# Reading a nanobody interface on epoxide hydrolase EphG

The target is EphG from Mycobacteriales: MTELTQTSTDNIRTVEGFLSALQDADYEAANAALDDHLVYQNVGLPTIRGRSRAMRLFRQMDGRMGFEVKIHRAAADGAAVLTERTDALILGPLRIQFWVCGVFEVHDGRITLWRDYFDFYDMTKALLRGVAGAVIPALKARM

The starting nanobody is: QVQLQESGGGLVQAGGSLRLSCAASGNTYSYRRMGWYRQAPGKEREFVAAIVRSGNTSYADSVKGRFTISRDNAKNTVYLQMNSLKPEDTAVYYCASGGGLYWGQGTQVTVSS

Here is the predicted structure of the unmutated complex.
């Protein structure tokens, strides 16, 4: 395994900064981290192409849904950055927390690809836990 | 549901200063990003400043260097320090969160010559 180089470290930092910006609703920083021709994929769902389209989606969530991210591991392979994460979507008392593995590509300091892999069965269990936690707070998932 | 309450508006002479406050209540994800907008008579509401939970800020070009947005996360309150005020800053100033889903009632700022 090749040791991380300065460029690989910078690419990991770009991805971490982007996810943190989304979590904080810092849409100016999030937009600046994305390439104009971003490809945003949630595997199993339709692809969103273009930074503007992706950012419209993210901005629509502001005030309606919370987003939290915990990055467990991140590694770079050239332009690719691989992440193992726990993400949470928060709608009032409802917290849907699930495992995600994501692949990013970074070129010239901007993200050109964001592809998330998650399991639909695990997502169903996350939803059920979220419903239970909304009624019984002690059952709520935590990061 | 989010409640936003502005205060601190008033009448001030050109060159003067005012500090606006916006107290927020409700769920925390609805005020992770908060901002100020203003609307002068006969004009559309325009962006003034925004601040996110981390403290990062953004400003409209017309107010850069004169206005400073800040927040006190313990009080769930956002402030707009307005210095070197000009007559063209006269407007109703609105606190907003959630990308404009939630608005305060507005506070009048009038800058006289």
């Amino acid at each position: 395994m090749t040791e991380l180089t300065q460029t690989s470290t910078d690419n990991i930092r770009t991805v971490e900064g982007f996810l943190s910006a989304l979590q904080d609703a810092d849409y100016e920083a999030a937009n600046a981290a994305l390439d104009d021709h971003l490809v945003y994929q949630n595997v199993g769902l339709p692809t969103i192409r273009g930074r503007s389209r992706a950012m419209r989606l993210f901005r629509q969530m502001d005030g309606r849904m919370g987003f939290e991210v915990k990055i467990h591991r991140a590694a770079a392979d050239g332009a690719a950055v691989l992440t193992e994460r726990t993400d949470a979507l928060i709608l009032g008392p409802l917290r849907i927390q699930f495992w995600v593995c994501g692949v990013f590509e970074v070129h010239d300091g901007r993200i050109t690809l964001w592809r998330d892999y998650f399991d639909f069965y695990d997502m169903t269990k996350a939803l059920l836990r979220g419903v239970a936690g909304a009624v019984i707070p002690a059952l709520k998932a935590r990061m | 549901q989010v409640q936003l309450q502005e205060s601190g508006g008033g009448l001030v002479q050109a060159g003067g200063s005012l500090r606006l406050s916006c107290a927020a209540s409700g769920n925390t994800y609805s005020y992770r990003r908060m901002g100020w907008y203003r609307q002068a008579p006969g004009k559309e509401r325009e962006f003034v400043a925004a601040i996110v939970r981390s403290g990062n800020t953004s400003y409209a070009d017309s107010v850069k260097g004169r206005f400073t947005i800040s927040r006190d996360n313990a009080k769930n309150t956002v402030y707009l320090q307005m210095n070197s005020l000009k007559p063209e800053d006269t407007a109703v100033y609105y606190c907003a969160s959630g990308g404009g889903l939630y608005w305060g009632q507005g506070t009048q700022v009038t800058v006289s010559s």

Residues are numbered sequentially along each chain, not by an antibody scheme. The site spans the target's acidic Q23–E28 stretch, R59–E68 with its D62–M65 loop, and I90–G92. Mutations are always in the nanobody, and the starting sequence is the first lead. All structures and mutation effects here come from a prediction model, not from measurements.

## R33 and the CDR3 loop

The first mutant is R33I/L101W. R33 forms a salt bridge with target E28, hydrogen-bonds to the A25 backbone and rests on Y27, while L101 lies against G63 and R64. The predicted call is strongly unfavorable, and no reliable pose emerges. Isoleucine cannot replace arginine's polar contacts and tryptophan may crowd the loop, so either could be responsible.

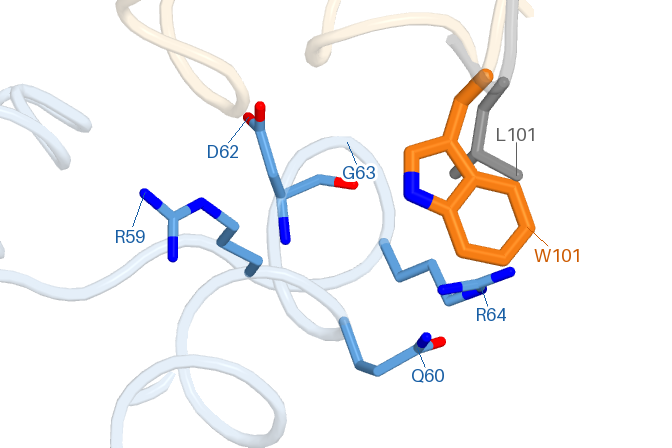
L101W laid onto the lead's pose near target D62, G63 and R64, with the old side chain gray, the new one orange and target residues blue. Here and below, any dashes link polar atoms that lie close in one sampled model; only those that persist from model to model count as bonds in the text.

R33S/V52N/G98E changes the same arginine, along with V52, which sits on target D26, and G98, which grazes D62 and G63. Predicted binding is greatly weakened, with no dependable pose. Removing a positive charge and adding a negative one plausibly suits this acidic surface poorly.

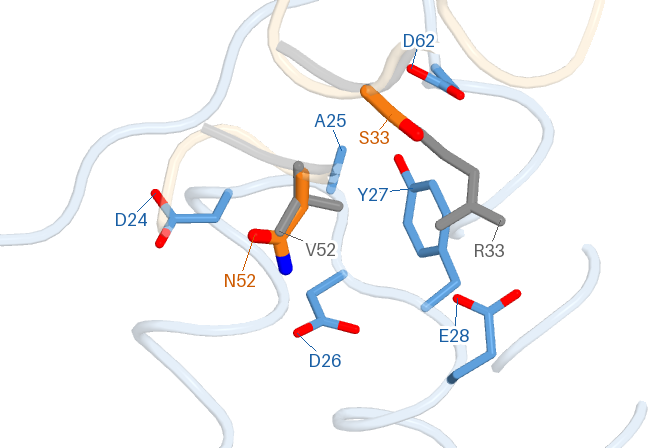
R33S/V52N laid onto the lead's pose near target D24–E28 and D62.

L101E/Y102F alters the leucine on target G63 and R64, and a tyrosine that touches G63 and hydrogen-bonds to its backbone. This mutant should bind less tightly than the current lead, the model says. Its placement is uncertain, so I can't separate the added charge from the missing hydroxyl.

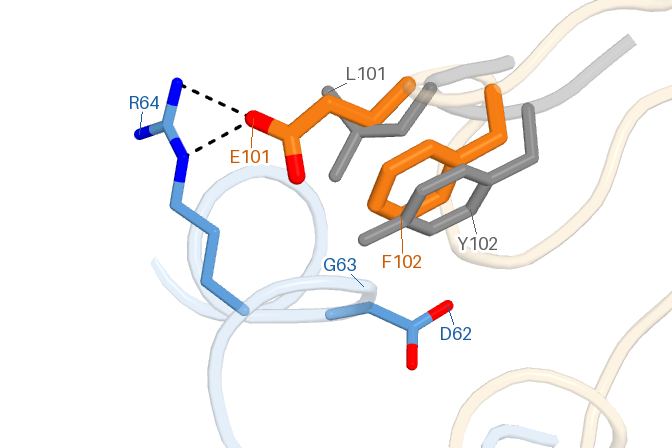
L101E/Y102F beside target D62, G63 and R64.

L101K/Y102S replaces the same pair over the target loop. The computed effect is unfavorable. K101 only skims R59, Q60, D62 and R64, S102 has no stable partner, and binder Y29 loses its hold on G92. Losing nonpolar cover here may loosen the neighboring contacts too.

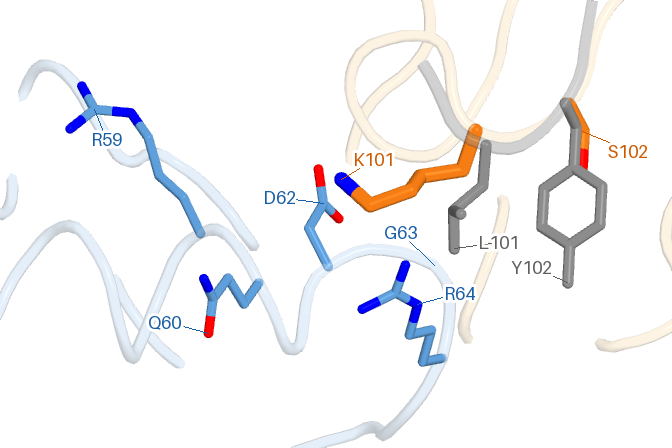
L101K/Y102S near target R59, Q60 and D62–R64.

Next is S30N/G98H/L101V. S30 brushes target G63, G98 brushes D62 and G63, and L101 leans on G63 and R64. Given these mutations, the nanobody is expected to bind worse. No pose is trustworthy, though valine may be too short or histidine too bulky.

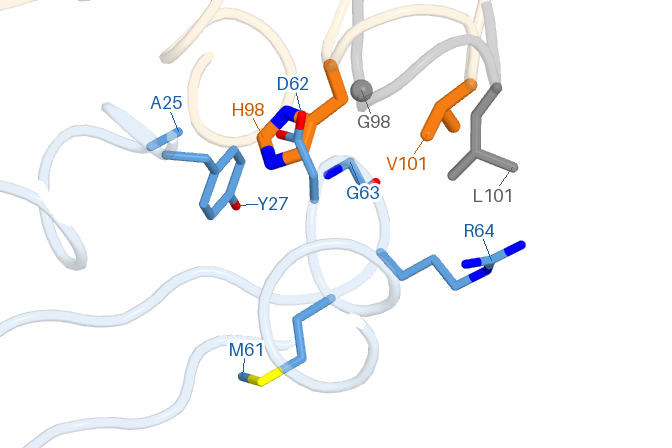
L101V/G98H laid onto the lead's pose near target Y27 and M61–R64.

V52D/Y102W changes the valine on target D26 and the tyrosine on G63. By the model's reckoning, this is a far weaker binder, and it finds no convincing pose. An aspartate facing D26 would probably be repelled, although the larger ring could also contribute.

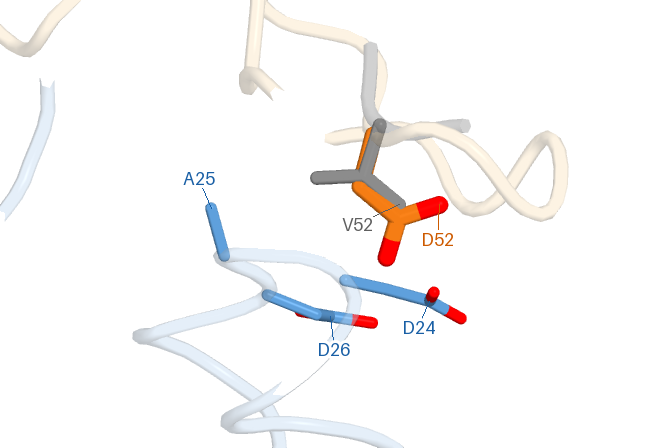
V52D laid onto the lead's pose near target D24, A25 and D26.

R33L/Y102L swaps the arginine spanning target A25, Y27 and E28, and the tyrosine on G63. The predicted verdict is strongly unfavorable, without a settled pose. Leucine keeps some nonpolar bulk but offers neither a salt bridge nor a side-chain hydrogen bond.

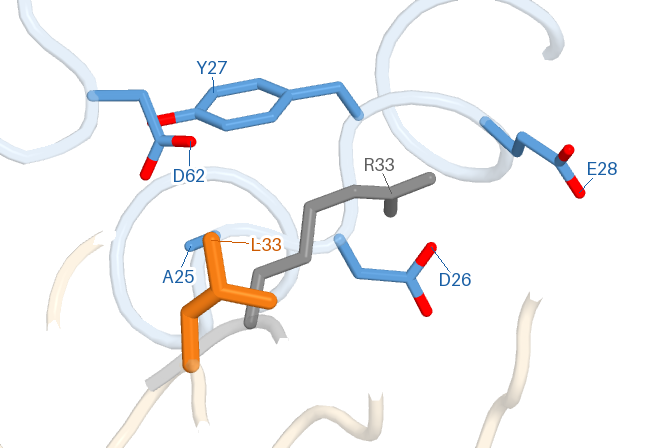
R33L beside target A25–E28 and D62.

## CDR2 along the acidic stretch

In R53S/S58N, the outgoing R53 forms a salt bridge with target D24, and S58 hardly reaches E28. Predicted binding improves, and this becomes the current lead. S53 hydrogen-bonds to D24, while N58 rests against E28 and hydrogen-bonds to it. Asparagine's extra reach may help, and the D24 salt bridge appears dispensable.

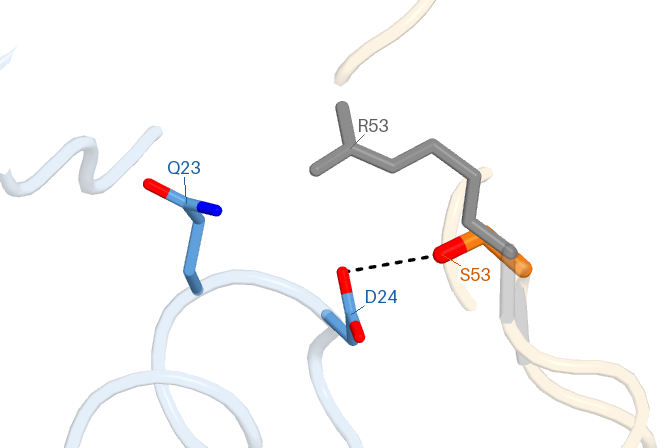
R53S beside target Q23 and D24.

N56S/N58D changes the asparagines that hydrogen-bond to target D26 and E28. The mutant is predicted to bind less tightly than the current lead. S56 keeps the D26 bond, but D58 puts a negative charge beside E28, the likeliest problem. Binder S30 gains a bond to the G63 backbone, while Y29 loses packing on G92 and R33 its bond to A25.

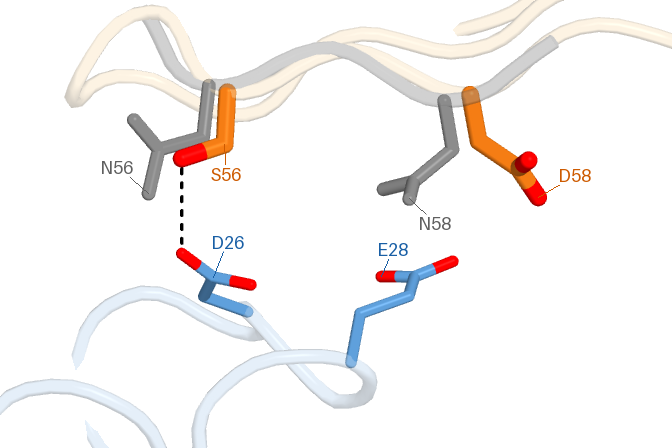
N58D/N56S beside target D26 and E28.

## CDR1 and its neighbors around G63

Y31L/Y102F replaces Y31, which has no lasting target contact, and Y102, which is bonded to the G63 backbone. The computed effect is favorable, so both carry forward. L31 also lacks a steady contact, F102 only grazes G63, and binder S30 now hydrogen-bonds to that backbone. The contacts don't clearly explain the gain, but the hydroxyl at 102 looks optional, which casts suspicion on L101E in the earlier pairing.

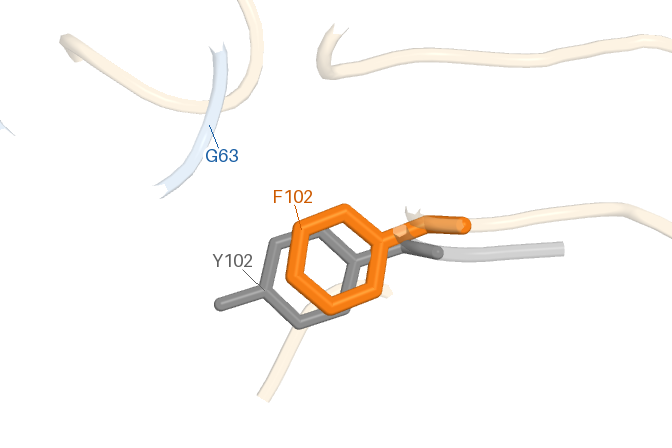
Y102F beside target G63.

S30D/L101I changes that newly bonded serine and the leucine on target G63 and R64. With these, the nanobody is expected to bind much worse. I101 keeps the same partners, but D30 barely meets G63, and binder Y29 comes away from G63, R64 and M65. That slippage may be the real cost, whichever mutation causes it.

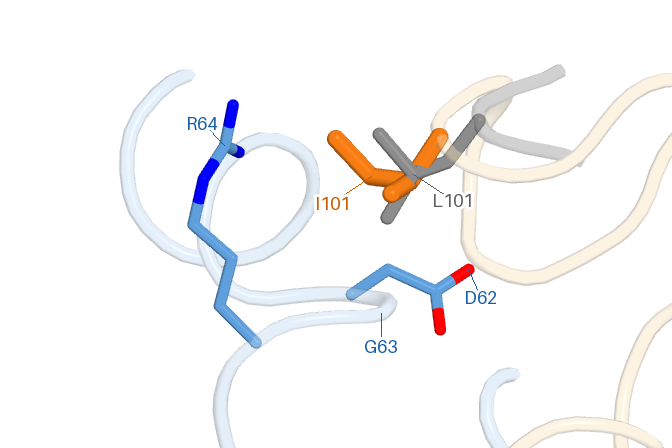
L101I beside target D62, G63 and R64.

N27K/S30E/N56S alters N27, which has no stable partner, S30, bonded to target G63, and N56, bonded to D26. The model reckons this a stronger binder, and it becomes the current lead. K27 reaches G92, E30 only brushes G63, and S56 keeps the D26 bond. Binder R32 gains packing on D24 and R33 on D62. The broader contact may explain the improvement, though no single mutation can be credited.

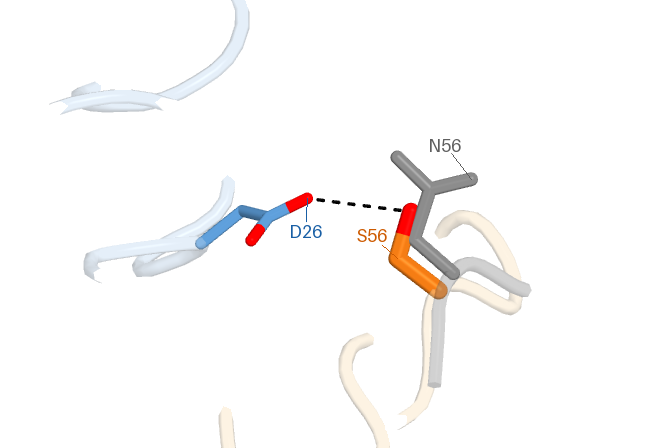
N56S beside target D26.

## Y29 and the flanking CDR2 and CDR3 contacts

Y29S/S56N changes the serine bonded to target D26 and a tyrosine that lies across G63–G66, I90 and G92, hydrogen-bonding to the G92 backbone. The predicted call is strongly unfavorable, with no reliable pose. Earlier leads carried N56, so losing the ring is the likelier cause.

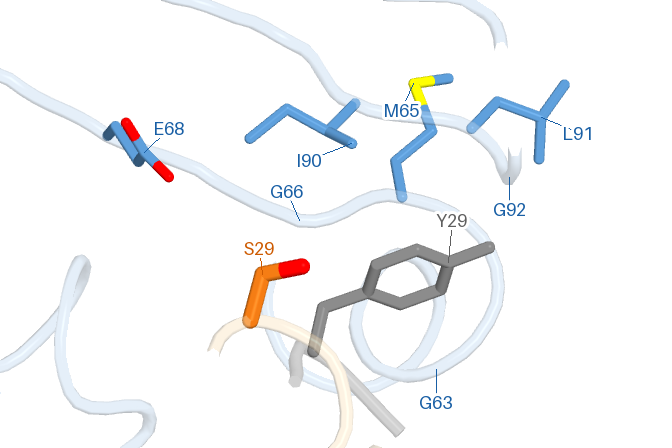
Y29S near target G63, M65, G66 and I90–G92.

S56N/N58T again changes the partner of target D26, plus N58, which in this lead simply rests on E28. Predicted binding is about unchanged, and the current lead stays. N56 bonds to D26 and T58 rests on E28, suggesting that small, neutral polar residues can stand in for one another here.

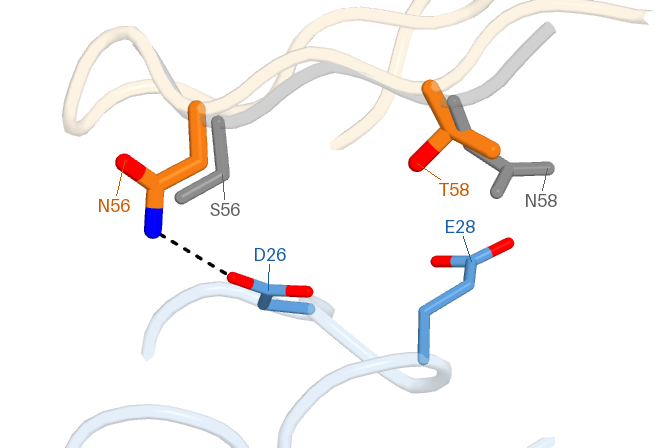
N58T/S56N beside target D26 and E28.

G99F/L101I replaces a glycine whose backbone hydrogen-bonds to target D62, and the leucine on G63 and R64. In the model, this mutant should bind far less tightly. F99 lies against Y27 and R59 without the D62 bond, while I101 keeps its partners. Binder R32 shifts to A25 and D62, abandoning D24, the F67 backbone and its E68 salt bridge. The new ring may force that rearrangement, but L101I also featured in an earlier large drop.

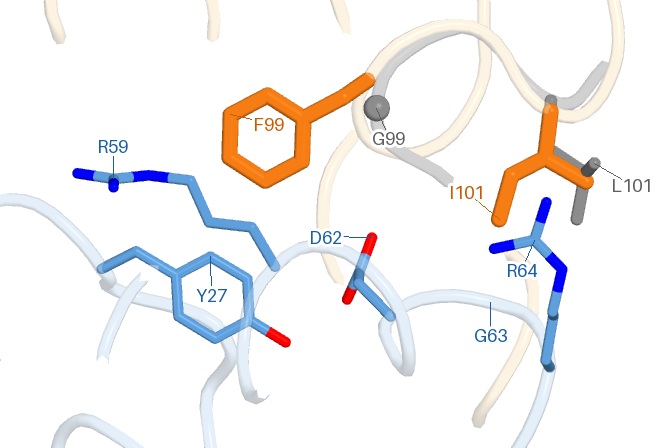
L101I/G99F near target Y27, R59 and D62–R64.

Y29F/G98Q alters the tyrosine bonded to target G92 and the glycine skimming D62 and G63. The computed effect is strongly unfavorable, and no credible pose results. Phenylalanine keeps the ring but lacks the hydroxyl, which may matter here. Glutamine could equally be crowding the target loop.

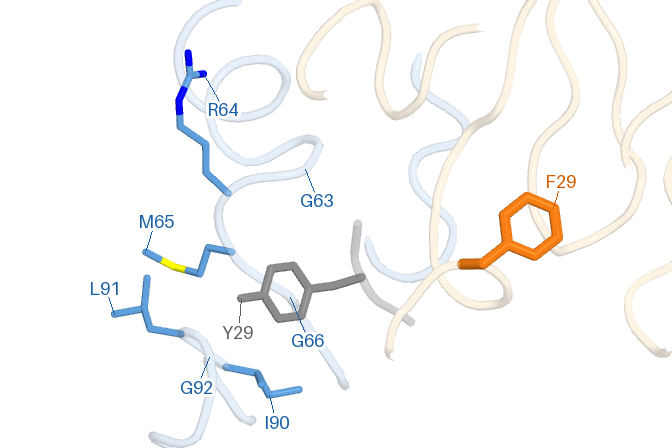
Y29F laid onto the lead's pose near target G63–G66 and I90–G92.

Y29I/R33L/F102W changes the tyrosine between the target's G63 and G92 loops, the phenylalanine on G63, and the arginine contacting A25, Y27, E28 and D62 near the like-charged R59. So mutated, the nanobody is expected to bind far worse. The model cannot place it with confidence, plausibly because both Y29 and R33 are gone.

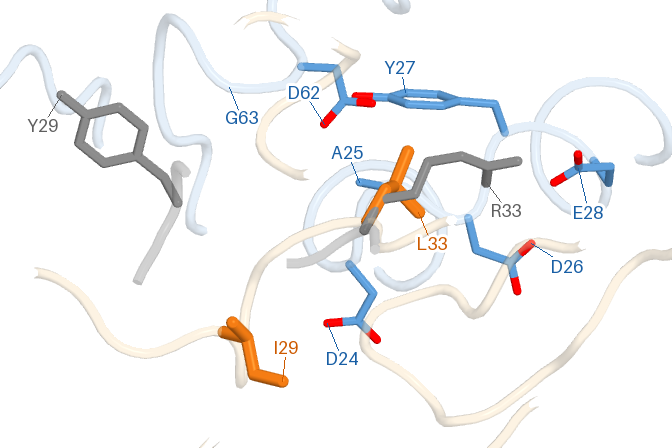
Y29I/R33L laid onto the lead's pose near target D24–E28, D62 and G63.

Y29S/S56L replaces that same tyrosine and the serine bonded to target D26. By the model's reckoning, it is a much weaker binder, again without a dependable pose. Serine probably leaves the tyrosine's space unfilled, and leucine's side chain cannot hydrogen-bond to D26.

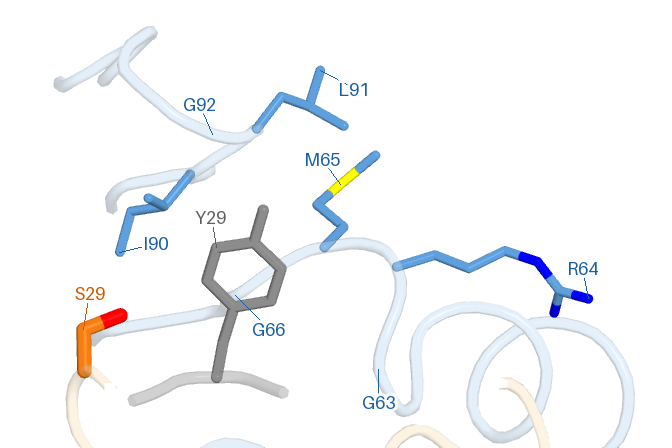
Y29S laid onto the lead's pose near target G63–G66 and I90–G92.

## What EphG wants from a binder

The best design carries N27K/S30E/Y31L/R53S/N56S/S58N/Y102F. Its modelled interface is confident, and it is predicted to bind far better than the starting nanobody.

Its sequence is: QVQLQESGGGLVQAGGSLRLSCAASGKTYELRRMGWYRQAPGKEREFVAAIVSSGSTNYADSVKGRFTISRDNAKNTVYLQMNSLKPEDTAVYYCASGGGLFWGQGTQVTVSS

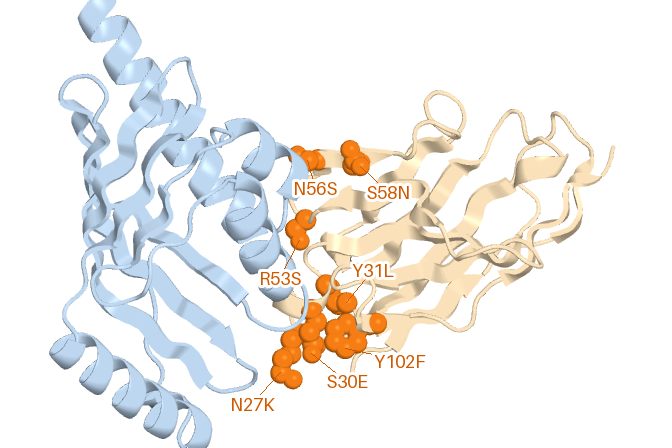
The final complex, with the target pale blue, the nanobody pale orange and side chains that differ from the start as orange spheres.

The predictions favor a core of binder Y29, R32 and R33. Tyrosine covers target G63–G66 and I90 and bonds to G92. R32 pairs with E68 and bonds to the Q23 and F67 backbones, while R33 pairs with E28 and bonds to A25. Every mutant replacing Y29 or R33 falls sharply, though always alongside other mutations. R32 is never mutated, so its case rests on contacts alone.

Against the target's D62–R64 loop, the predictions favor glycines at 98 and 99, leucine at 101, and phenylalanine or tyrosine at 102. Along the acidic stretch, they favor valine at 52 and small, neutral polar residues: serine at 53, serine or asparagine at 56, and asparagine or threonine at 58. Lysine at 27 adds a contact with G92.

The things to avoid, on these predictions, are acidic side chains facing target D26 or E28, extra bulk at the CDR3 glycines, and substitutions that pull Y29 or R32 off their partners.